Mutating a minibinder against a bacterial response regulator

Target, a bacterial response regulator: MAHLLIADDDADLLDTLSEALIFYGHTVTRAKNGFEALDIFRTRQPALAIIDVEMPGMTGLELTRTLKQENPDFPVILITGFSHLYRPEEIFQLDIEAFLRKPLNLKELAEIVEQVLARRR

Starting binder: SSSFRDLVPDVILEFQRRVRRALRRAGDSPITRRMRRLFRQAVRALRDDDYFRFFQYMKALFRAYRRYLRQ

The two are predicted to dock like this:
């Protein structure tokens, strides 16, 4: 069990992801944008964040860079609907734990979350 | 039951192909042997539906590839 942050501007996806991860035994705080996510990161100290890359305003890449500047060891999973738009350097230089293509399989996502959390214990 | 292969973004697969092409042309050296080992481990992890291990091997492969390009 861990406290997870999920950031995505798609409210239906946020609800779907949250319900799945709660079913698998986690607690979840949701953010509709990068600024909310950053506030939650600073005030609630989640164990891991799942972040959508394609958010308006502050993108998931920008959010991740900011989180990593504040805590280089903070684990991030990025998700994307536009998997062809990014260069490998943009992704690998962020030192994230996973980079996943939408649509997500919720069981597989939960398994990846557990592997990330287990490695850090 | 879906395959973890469907979760792998295109940019990661394109990078994997770029490294494969480079290794076909590369000579034998400590860095190219490390790259080949990591590449095989990544392919095996994806075949075994272990996306987490796959991505960790791909991160290591990216670092090795950058070192290779600097030679």
């Amino acid at each position: 069990m861990a406290h997870l942050l999920i950031a995505d501007d798609d409210a239906d996806l946020l609800d779907t992801l949250s319900e799945a991860l709660i079913f698998y035994g986690h607690t979840v705080t949701r953010a509709k944008n990068g600024f909310e996510a950053l506030d939650i990161f600073r005030t609630r100290q989640p164990a891991l964040a799942i972040i959508d890359v394609e958010m308006p305003g502050m993108t998931g890449l920008e959010l991740t860079r900011t989180l990593k500047q504040e805590n280089p060891d903070f684990p991030v999973i990025l998700i994307t609907g536009f998997s062809h738009l990014y260069r490998p350097e943009e992704i690998f230089q962020l030192d994230i734990e996973a980079f996943l293509r939408k649509p997500l399989n919720l069981k597989e996502l939960a398994e990846i979350v557990e592997q990330v959390l287990a490695r850090r214990r | 039951s879906s395959s973890f292969r469907d979760l792998v973004p295109d940019v990661i697969l394109e990078f994997q192909r770029r490294v494969r092409r480079a290794l076909r042309r590369a000579g034998d050296s400590p860095i190219t042997r490390r790259m080949r080992r990591l590449f095989r481990q990544a392919v095996r992890a994806l075949r075994d539906d272990d996306y987490f291990r796959f991505f960790q091997y791909m991160k290591a492969l990216f670092r090795a590839y950058r070192r290779y390009l600097r030679q």

All structures and binding effects described here were computed, not measured.

Round 1 applied D10K, F15L and F55L to the starting binder, the initial reference. Asp10 had bonded to target Ser83 and Arg101, Phe15 touched target Pro88 and Phe92, and Phe55 lay against target Phe92 and Ile96 through Phe99. With these applied, predicted binding went down sharply. Lys10 lost the Arg101 salt bridge, Leu15 kept its partners, and Leu55 reached only Phe92. Charge reversal and the lost ring were both plausible causes.

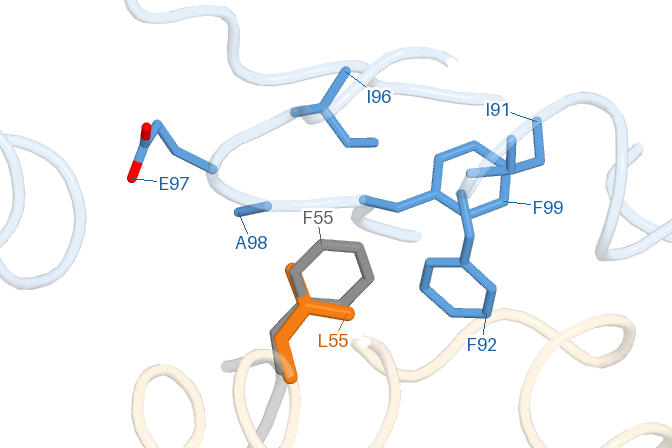
F55L near target Phe92 and Ile96 through Phe99, with the old side chain gray, the new one orange and target residues blue, as in all close-ups. These views use one predicted model apiece and draw its polar contacts as dashes; the text follows the consensus of the predictions, so the two can differ.

Round 2 tried L7V, P9L and K59M. Leu7 had paired backbones with target Arg101, Pro9 rested on target Ser83 and Phe99 through Arg101, and Lys59 bonded to target Asp95 and Ile96. Our model estimated that these mutations greatly diminished binding. Val7 moved onto Pro9's former patch, Leu9 lost contact, and Met59 made neither of lysine's bonds. The binder's N-terminal loop appeared to have slipped out of register.

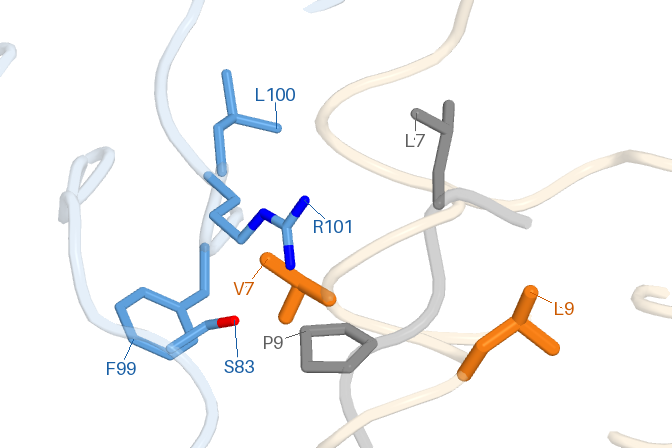
L7V and P9L near target Ser83 and Phe99 through Arg101, with the old binder laid onto the new pose.

Round 3 combined Y51R, F55I and R66K. Tyr51 had touched target Ala98, Leu100 and Ile112 and hydrogen-bonded to the Phe99 backbone; Phe55 covered the neighboring patch, and Arg66 grazed target Gln93. Predicted affinity turned out far lower. The model could not place this binder reliably, perhaps because two rings had been removed from a largely hydrophobic surface.

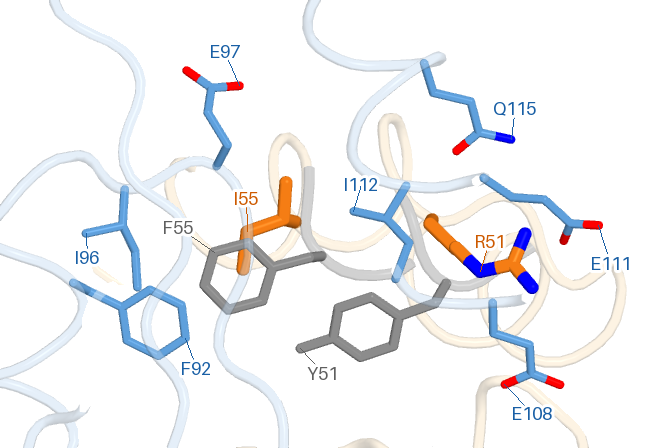
F55I and Y51R near target Phe92, Ile96, Glu108 and Ile112.

Round 4 introduced S2P, L7M and F52Y. Ser2 had only brushed target Asn105 and Glu108, Leu7 lay against target Leu104 and Glu108, and Phe52 against target Gln115, Val116 and Arg119. Our model suggested that the trio enhanced recognition of the target, and it became the reference. Pro2 settled on Pro103 through Asn105, Met7 added Asn105, and Tyr52 hydrogen-bonded to Glu97. Any of these could have helped.

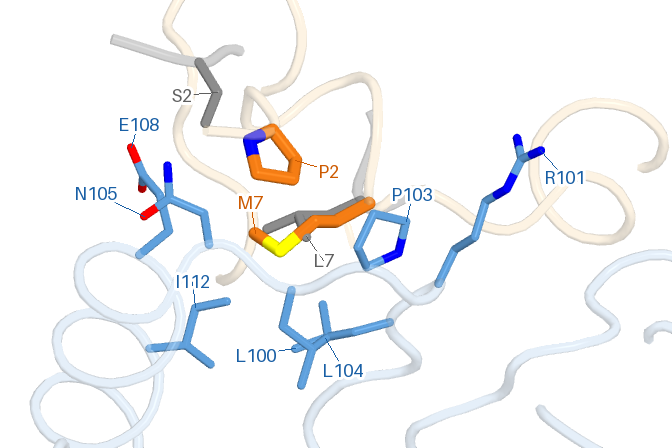
L7M and S2P near target Arg101, Pro103, Leu104 and Asn105.

Round 5 tested Y52F, M58Y and R66L. Tyr52 had bonded to target Glu97, Met58 touched target Phe92, and Arg66 skimmed target Gln93. When these were applied, computed binding fell steeply. Phe52 lost the bond, Leu66 stood clear, and Tyr58 still met Phe92, but binder Ile12 no longer did. The bulkier residue at 58 may have crowded its neighbors.

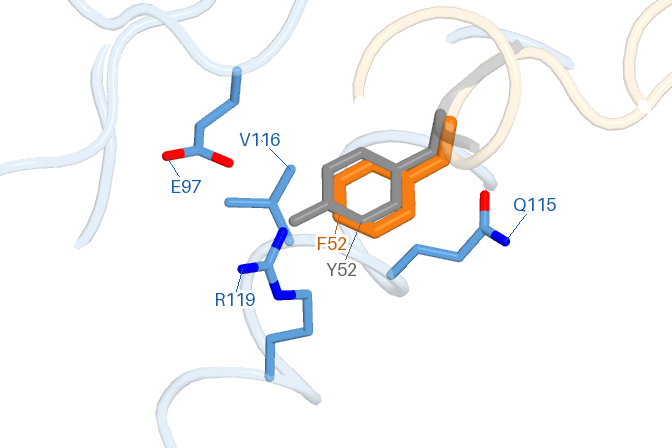
Y52F near target Glu97, Gln115, Val116 and Arg119.

Round 6 combined Y52F with F55W and F62Y. Besides Tyr52's bond to target Glu97, this involved Phe55's broad patch and Phe62's contacts with target Pro88, Glu89 and Phe92. Our model estimated that binding barely changed, so the reference stayed. Trp55 kept the patch, added Ile91 and bonded to the Ile96 backbone, while Phe52 lost Glu97 and Tyr62 lost Pro88. Position 55 seemed to have room for a larger ring, and Y52F alone probably did not explain round 5.

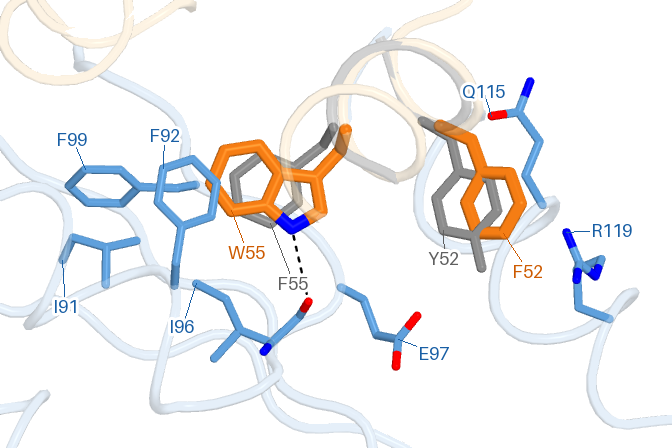
F55W and Y52F near target Ile91, Phe92, Ile96, Glu97 and Arg119.

Round 7 made F15I, Y51M and Q56H. Phe15 had touched target Pro88 and Phe92, while Tyr51 and Gln56 bonded to the backbones of target Phe99 and Glu97, respectively. Modelled affinity came out much lower. Ile15 kept its partners, but Met51 retained only Leu100 and Ile112, and His56 disengaged. Losing the bonds to this edge of the target's sheet may have loosened the binder.

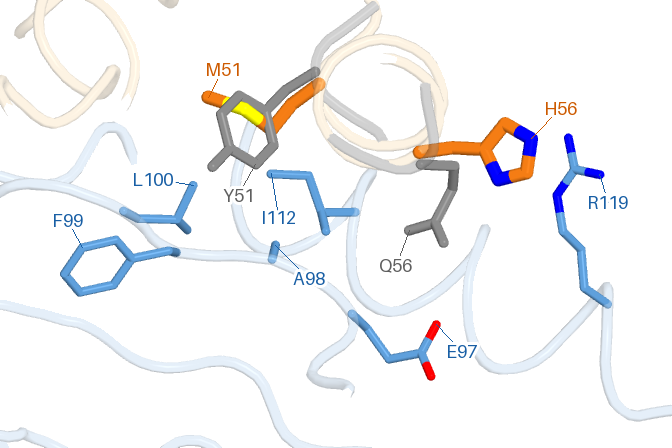
Y51M and Q56H near target Glu97, Phe99, Leu100 and Ile112.

Round 8 tested F62Y alone, at the ring lying against target Pro88, Glu89 and Phe92. Our model suggested that it hardly affected recognition, and it was not kept. Tyr62 held Glu89 and Phe92 but left Pro88, and its hydroxyl found no evident partner.

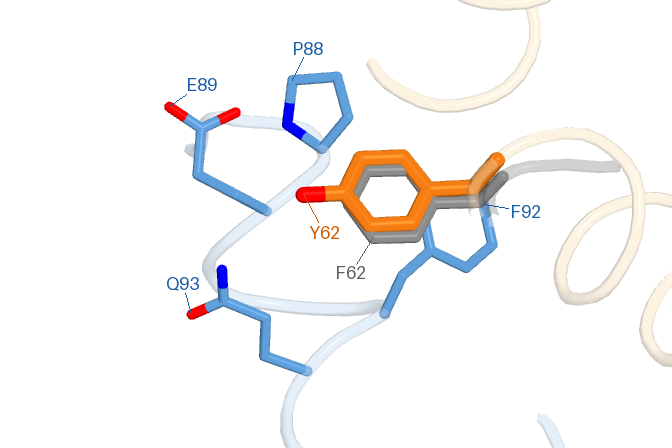
F62Y near target Pro88, Glu89, Phe92 and Gln93.

Round 9 joined F62Y to V11P and R66Q. Val11, early in the binder's first helix, had bonded to the target Ser83 backbone and touched Tyr86 through Pro88 and Phe99. Phe62 lay by target Phe92, and Arg66 grazed Gln93. With the three applied, predicted binding went up, giving a new reference. Pro11 kept the packing without the bond, Tyr62 behaved as before, and Gln66 made no lasting contact. Binder Asp10 gained a bond to the His84 backbone but lost its Arg101 salt bridge. Proline often suits a helix's first turn and may have steadied it, though V11P was not tested alone.

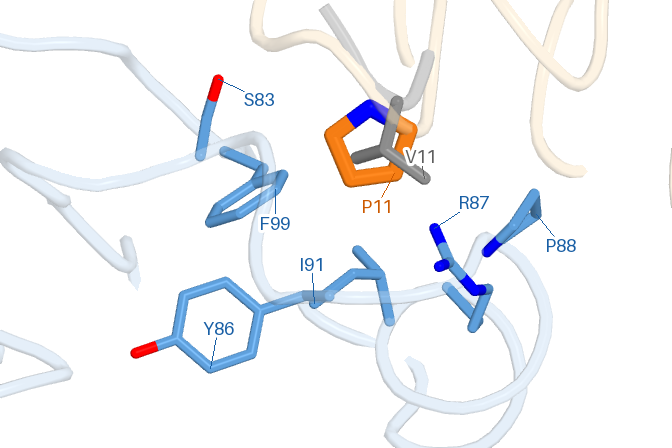
V11P near target Ser83, Tyr86, Arg87, Pro88 and Phe99.

Round 10 tried E14K, M58L and Y62Q. Glu14 had touched target Pro88, Met58 target Phe92, and Tyr62 both Glu89 and Phe92. Our model estimated that the set diminished binding. Lys14 lost contact, while Leu58 and Gln62 touched only Phe92. A positive charge near target Arg87, or thinner cover over Phe92, could have been responsible.

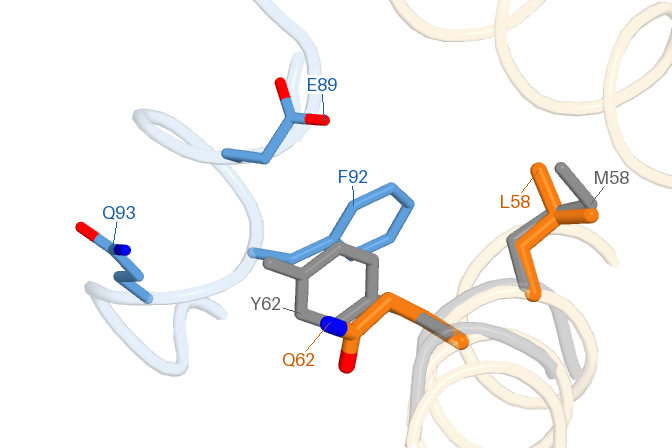
Y62Q and M58L near target Glu89, Phe92 and Gln93.

Round 11 altered the binder's N-terminal loop with P2S, F4L and V8T. Pro2 had rested on target Pro103 through Asn105, Phe4 touched target Glu108, and Val8 brushed target Arg101. Predicted affinity turned out essentially unchanged, and the reference stood. Ser2 and Leu4 came away from the target, while Thr8 stayed marginal, suggesting that contacts at the chain's tip mattered little.

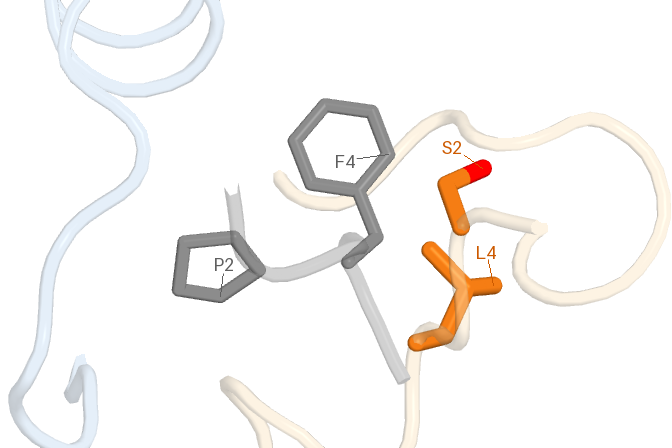
P2S and F4L, with the old binder laid onto the new pose and no target residue close enough to draw.

Round 12 isolated F55L, at the ring covering target Phe92 and Ile96 through Phe99. Our model suggested that it severely hindered recognition. Leu55 touched only Ala98, and binder Ile12 lost target Phe99. Leucine was hydrophobic but apparently too small to span the patch, which could account for much of round 1.

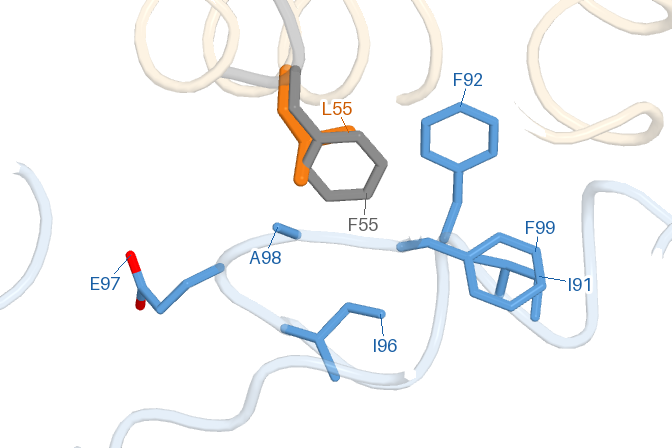
F55L near target Phe92 and Ile96 through Phe99.

Round 13 tested F4Y, where Phe4 had leaned on target Glu108. With it applied, computed binding stayed about flat, and it was not adopted. Tyr4 hydrogen-bonded to target Glu108 and Glu111, but such bonds, probably exposed, may only have replaced bonds to water.

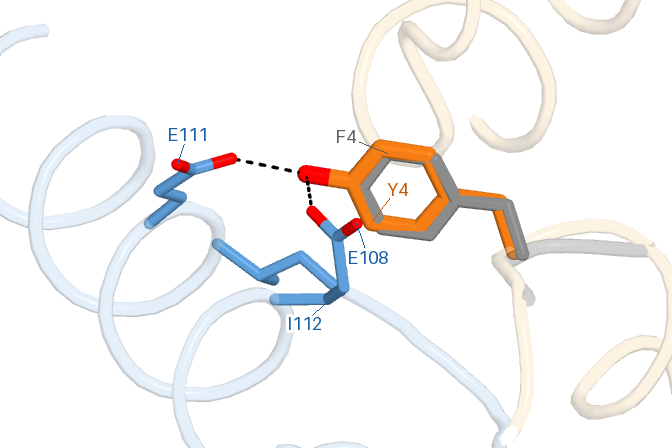
F4Y near target Glu108, Glu111 and Ile112.

Round 14 combined F4V, M7Q and Q56R. Phe4 had touched target Glu108, Met7 target Leu104, Asn105 and Glu108, and Gln56 the target Glu97 backbone. Our model estimated little change in binding, so the reference remained. Val4 kept Glu108. Gln7 retained the backbone pairing with Arg101 and traded some packing for a bond to Asn105, while Arg56 sat near the likewise positive Arg119. Gains and losses may have cancelled.

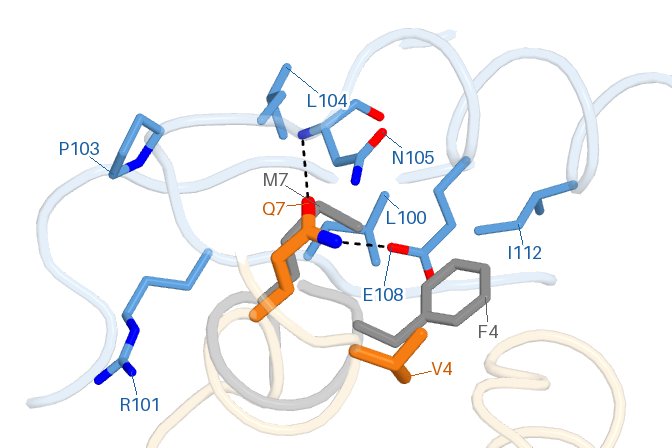
M7Q and F4V near target Arg101, Leu104, Asn105 and Glu108.

Round 15 made D10T, P11Y and Q56M. Asp10 had bonded to target Ser83 and His84, Pro11 nestled between target Tyr86 and Phe99, and Gln56 bonded to target Glu97. Predicted affinity proved far lower. Thr10 kept only part of its bonding, Tyr11 shifted toward His84 and Leu85, and Met56 lost contact. Neither Tyr11 nor binder Ile12 reached Phe99, suggesting that tyrosine was too large for proline's niche.

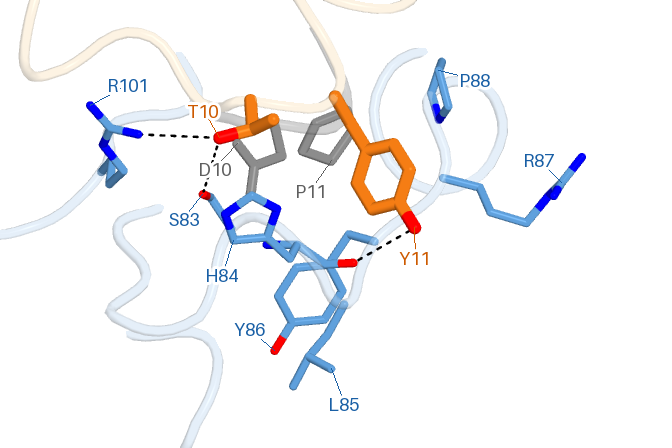
P11Y and D10T near target Ser83 through Pro88.

Round 16 tried M7W, F55R and Y62V. Met7 had run along target Arg101 and Leu104, while Phe55 and Tyr62 both lay against target Phe92. Our model suggested that the set strongly hindered recognition. No dependable binding arrangement emerged, so there were no contacts to explain the result.

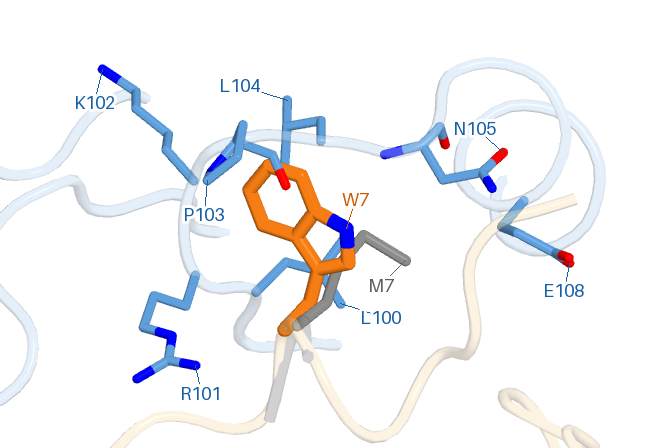
M7W near target Leu100 through Asn105, with the variant laid onto the earlier design's pose.

Round 17 applied F55R alone, again replacing the ring on target Phe92 and Ile96 through Phe99. Predicted binding went down sharply. Arg55 hydrogen-bonded to the backbones of target Ile91, Leu94 and Ile96 but lost the ring's packing. Those bonds seemingly could not repay the cost of putting a charge into a hydrophobic site.

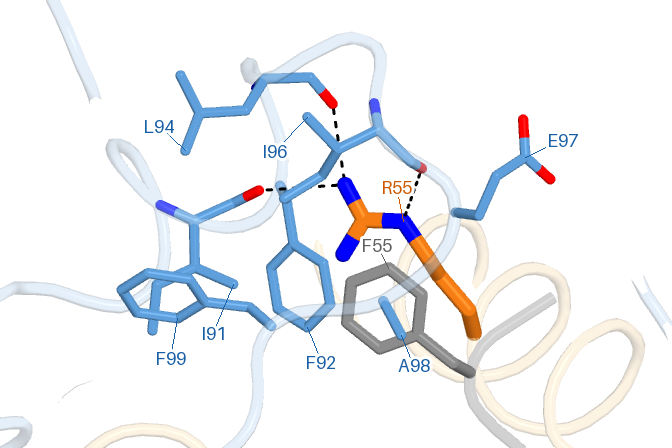
F55R near target Ile91, Phe92, Leu94 and Ile96.

Round 18 isolated F4V, at the residue touching target Glu108. Our model estimated that it boosted binding, and it became the reference. Val4 kept Glu108, while binder Tyr51 gained contact with Glu108 and Tyr52 with Ile112. The smaller side chain may have let the binder's third helix settle closer, though leucine had brought no gain amid round 11's mutations. The other mutations in round 14 had perhaps masked the benefit.

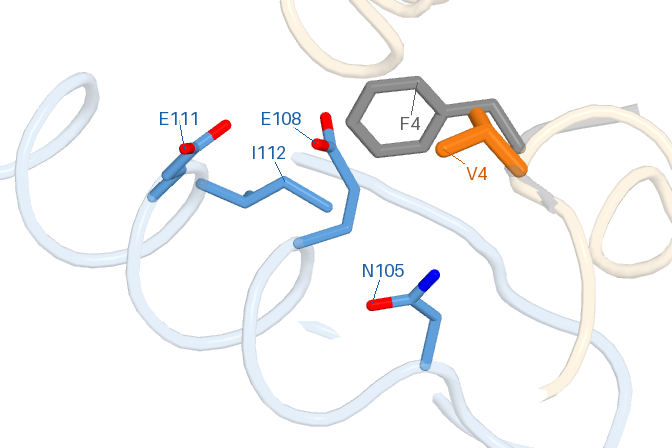
F4V near target Asn105, Glu108, Glu111 and Ile112.

Round 19 combined P2V, D50Y and F55Q. Pro2 had touched target Pro103 and Leu104, Asp50 bonded to target Gln115, and Phe55 covered its usual patch. Modelled affinity turned out lower. Val2 kept proline's contacts, Tyr50 disengaged, and Gln55 touched Ala98 and bonded to the Phe99 backbone. Losing the ring was again a likely cause, though not separable from the rest.

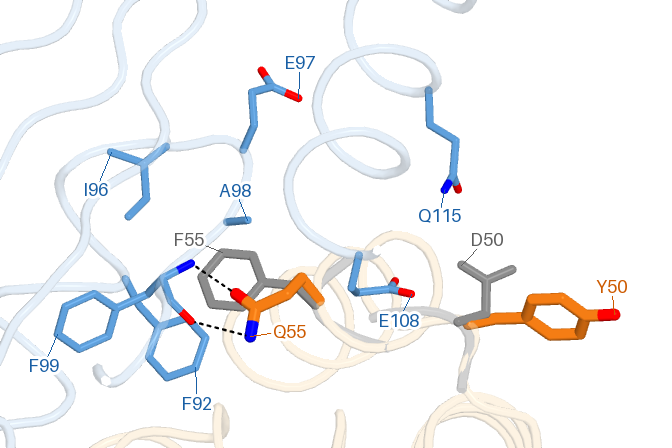
F55Q and D50Y near target Phe92, Ala98, Phe99 and Gln115.

The best design was therefore that of round 18, carrying S2P, F4V, L7M, V11P, F52Y, F62Y and R66Q. It had a confidently modelled interface and was predicted to bind far better than the starting binder.

Final binder: SPSVRDMVPDPILEFQRRVRRALRRAGDSPITRRMRRLFRQAVRALRDDDYYRFFQYMKALYRAYQRYLRQ

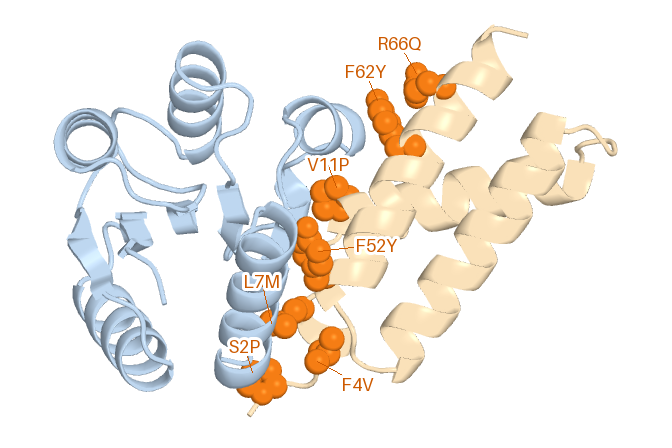
The final complex, with the target pale blue, the binder pale orange and side chains that differ from the start as orange spheres.

The predictions favored a binder that covered the hydrophobic surface around target Phe92 and Phe99. The clearest need was a large aromatic at binder position 55: phenylalanine served, tryptophan was tolerated in combination, and leucine or arginine alone was very costly. Binder Ile12, Phe15, Met58 and an aromatic at 62 completed the cover over Phe92.

Around this center, the favored designs kept Tyr51 on target Leu100 and Ile112, an aromatic at 52 by Val116 and Arg119, Lys59 paired with Asp95, and Asp10 bonded to Ser83. They also had a backbone pairing from position 7 to target Arg101, prolines at 9 and 11, and a small valine at 4. Apart from valine, these preferences rested on grouped mutations and were less certain. The predictions argued against shrinking or charging the central ring, against bulk at 11, and against trading hydrophobic packing for hydrogen bonds at 55.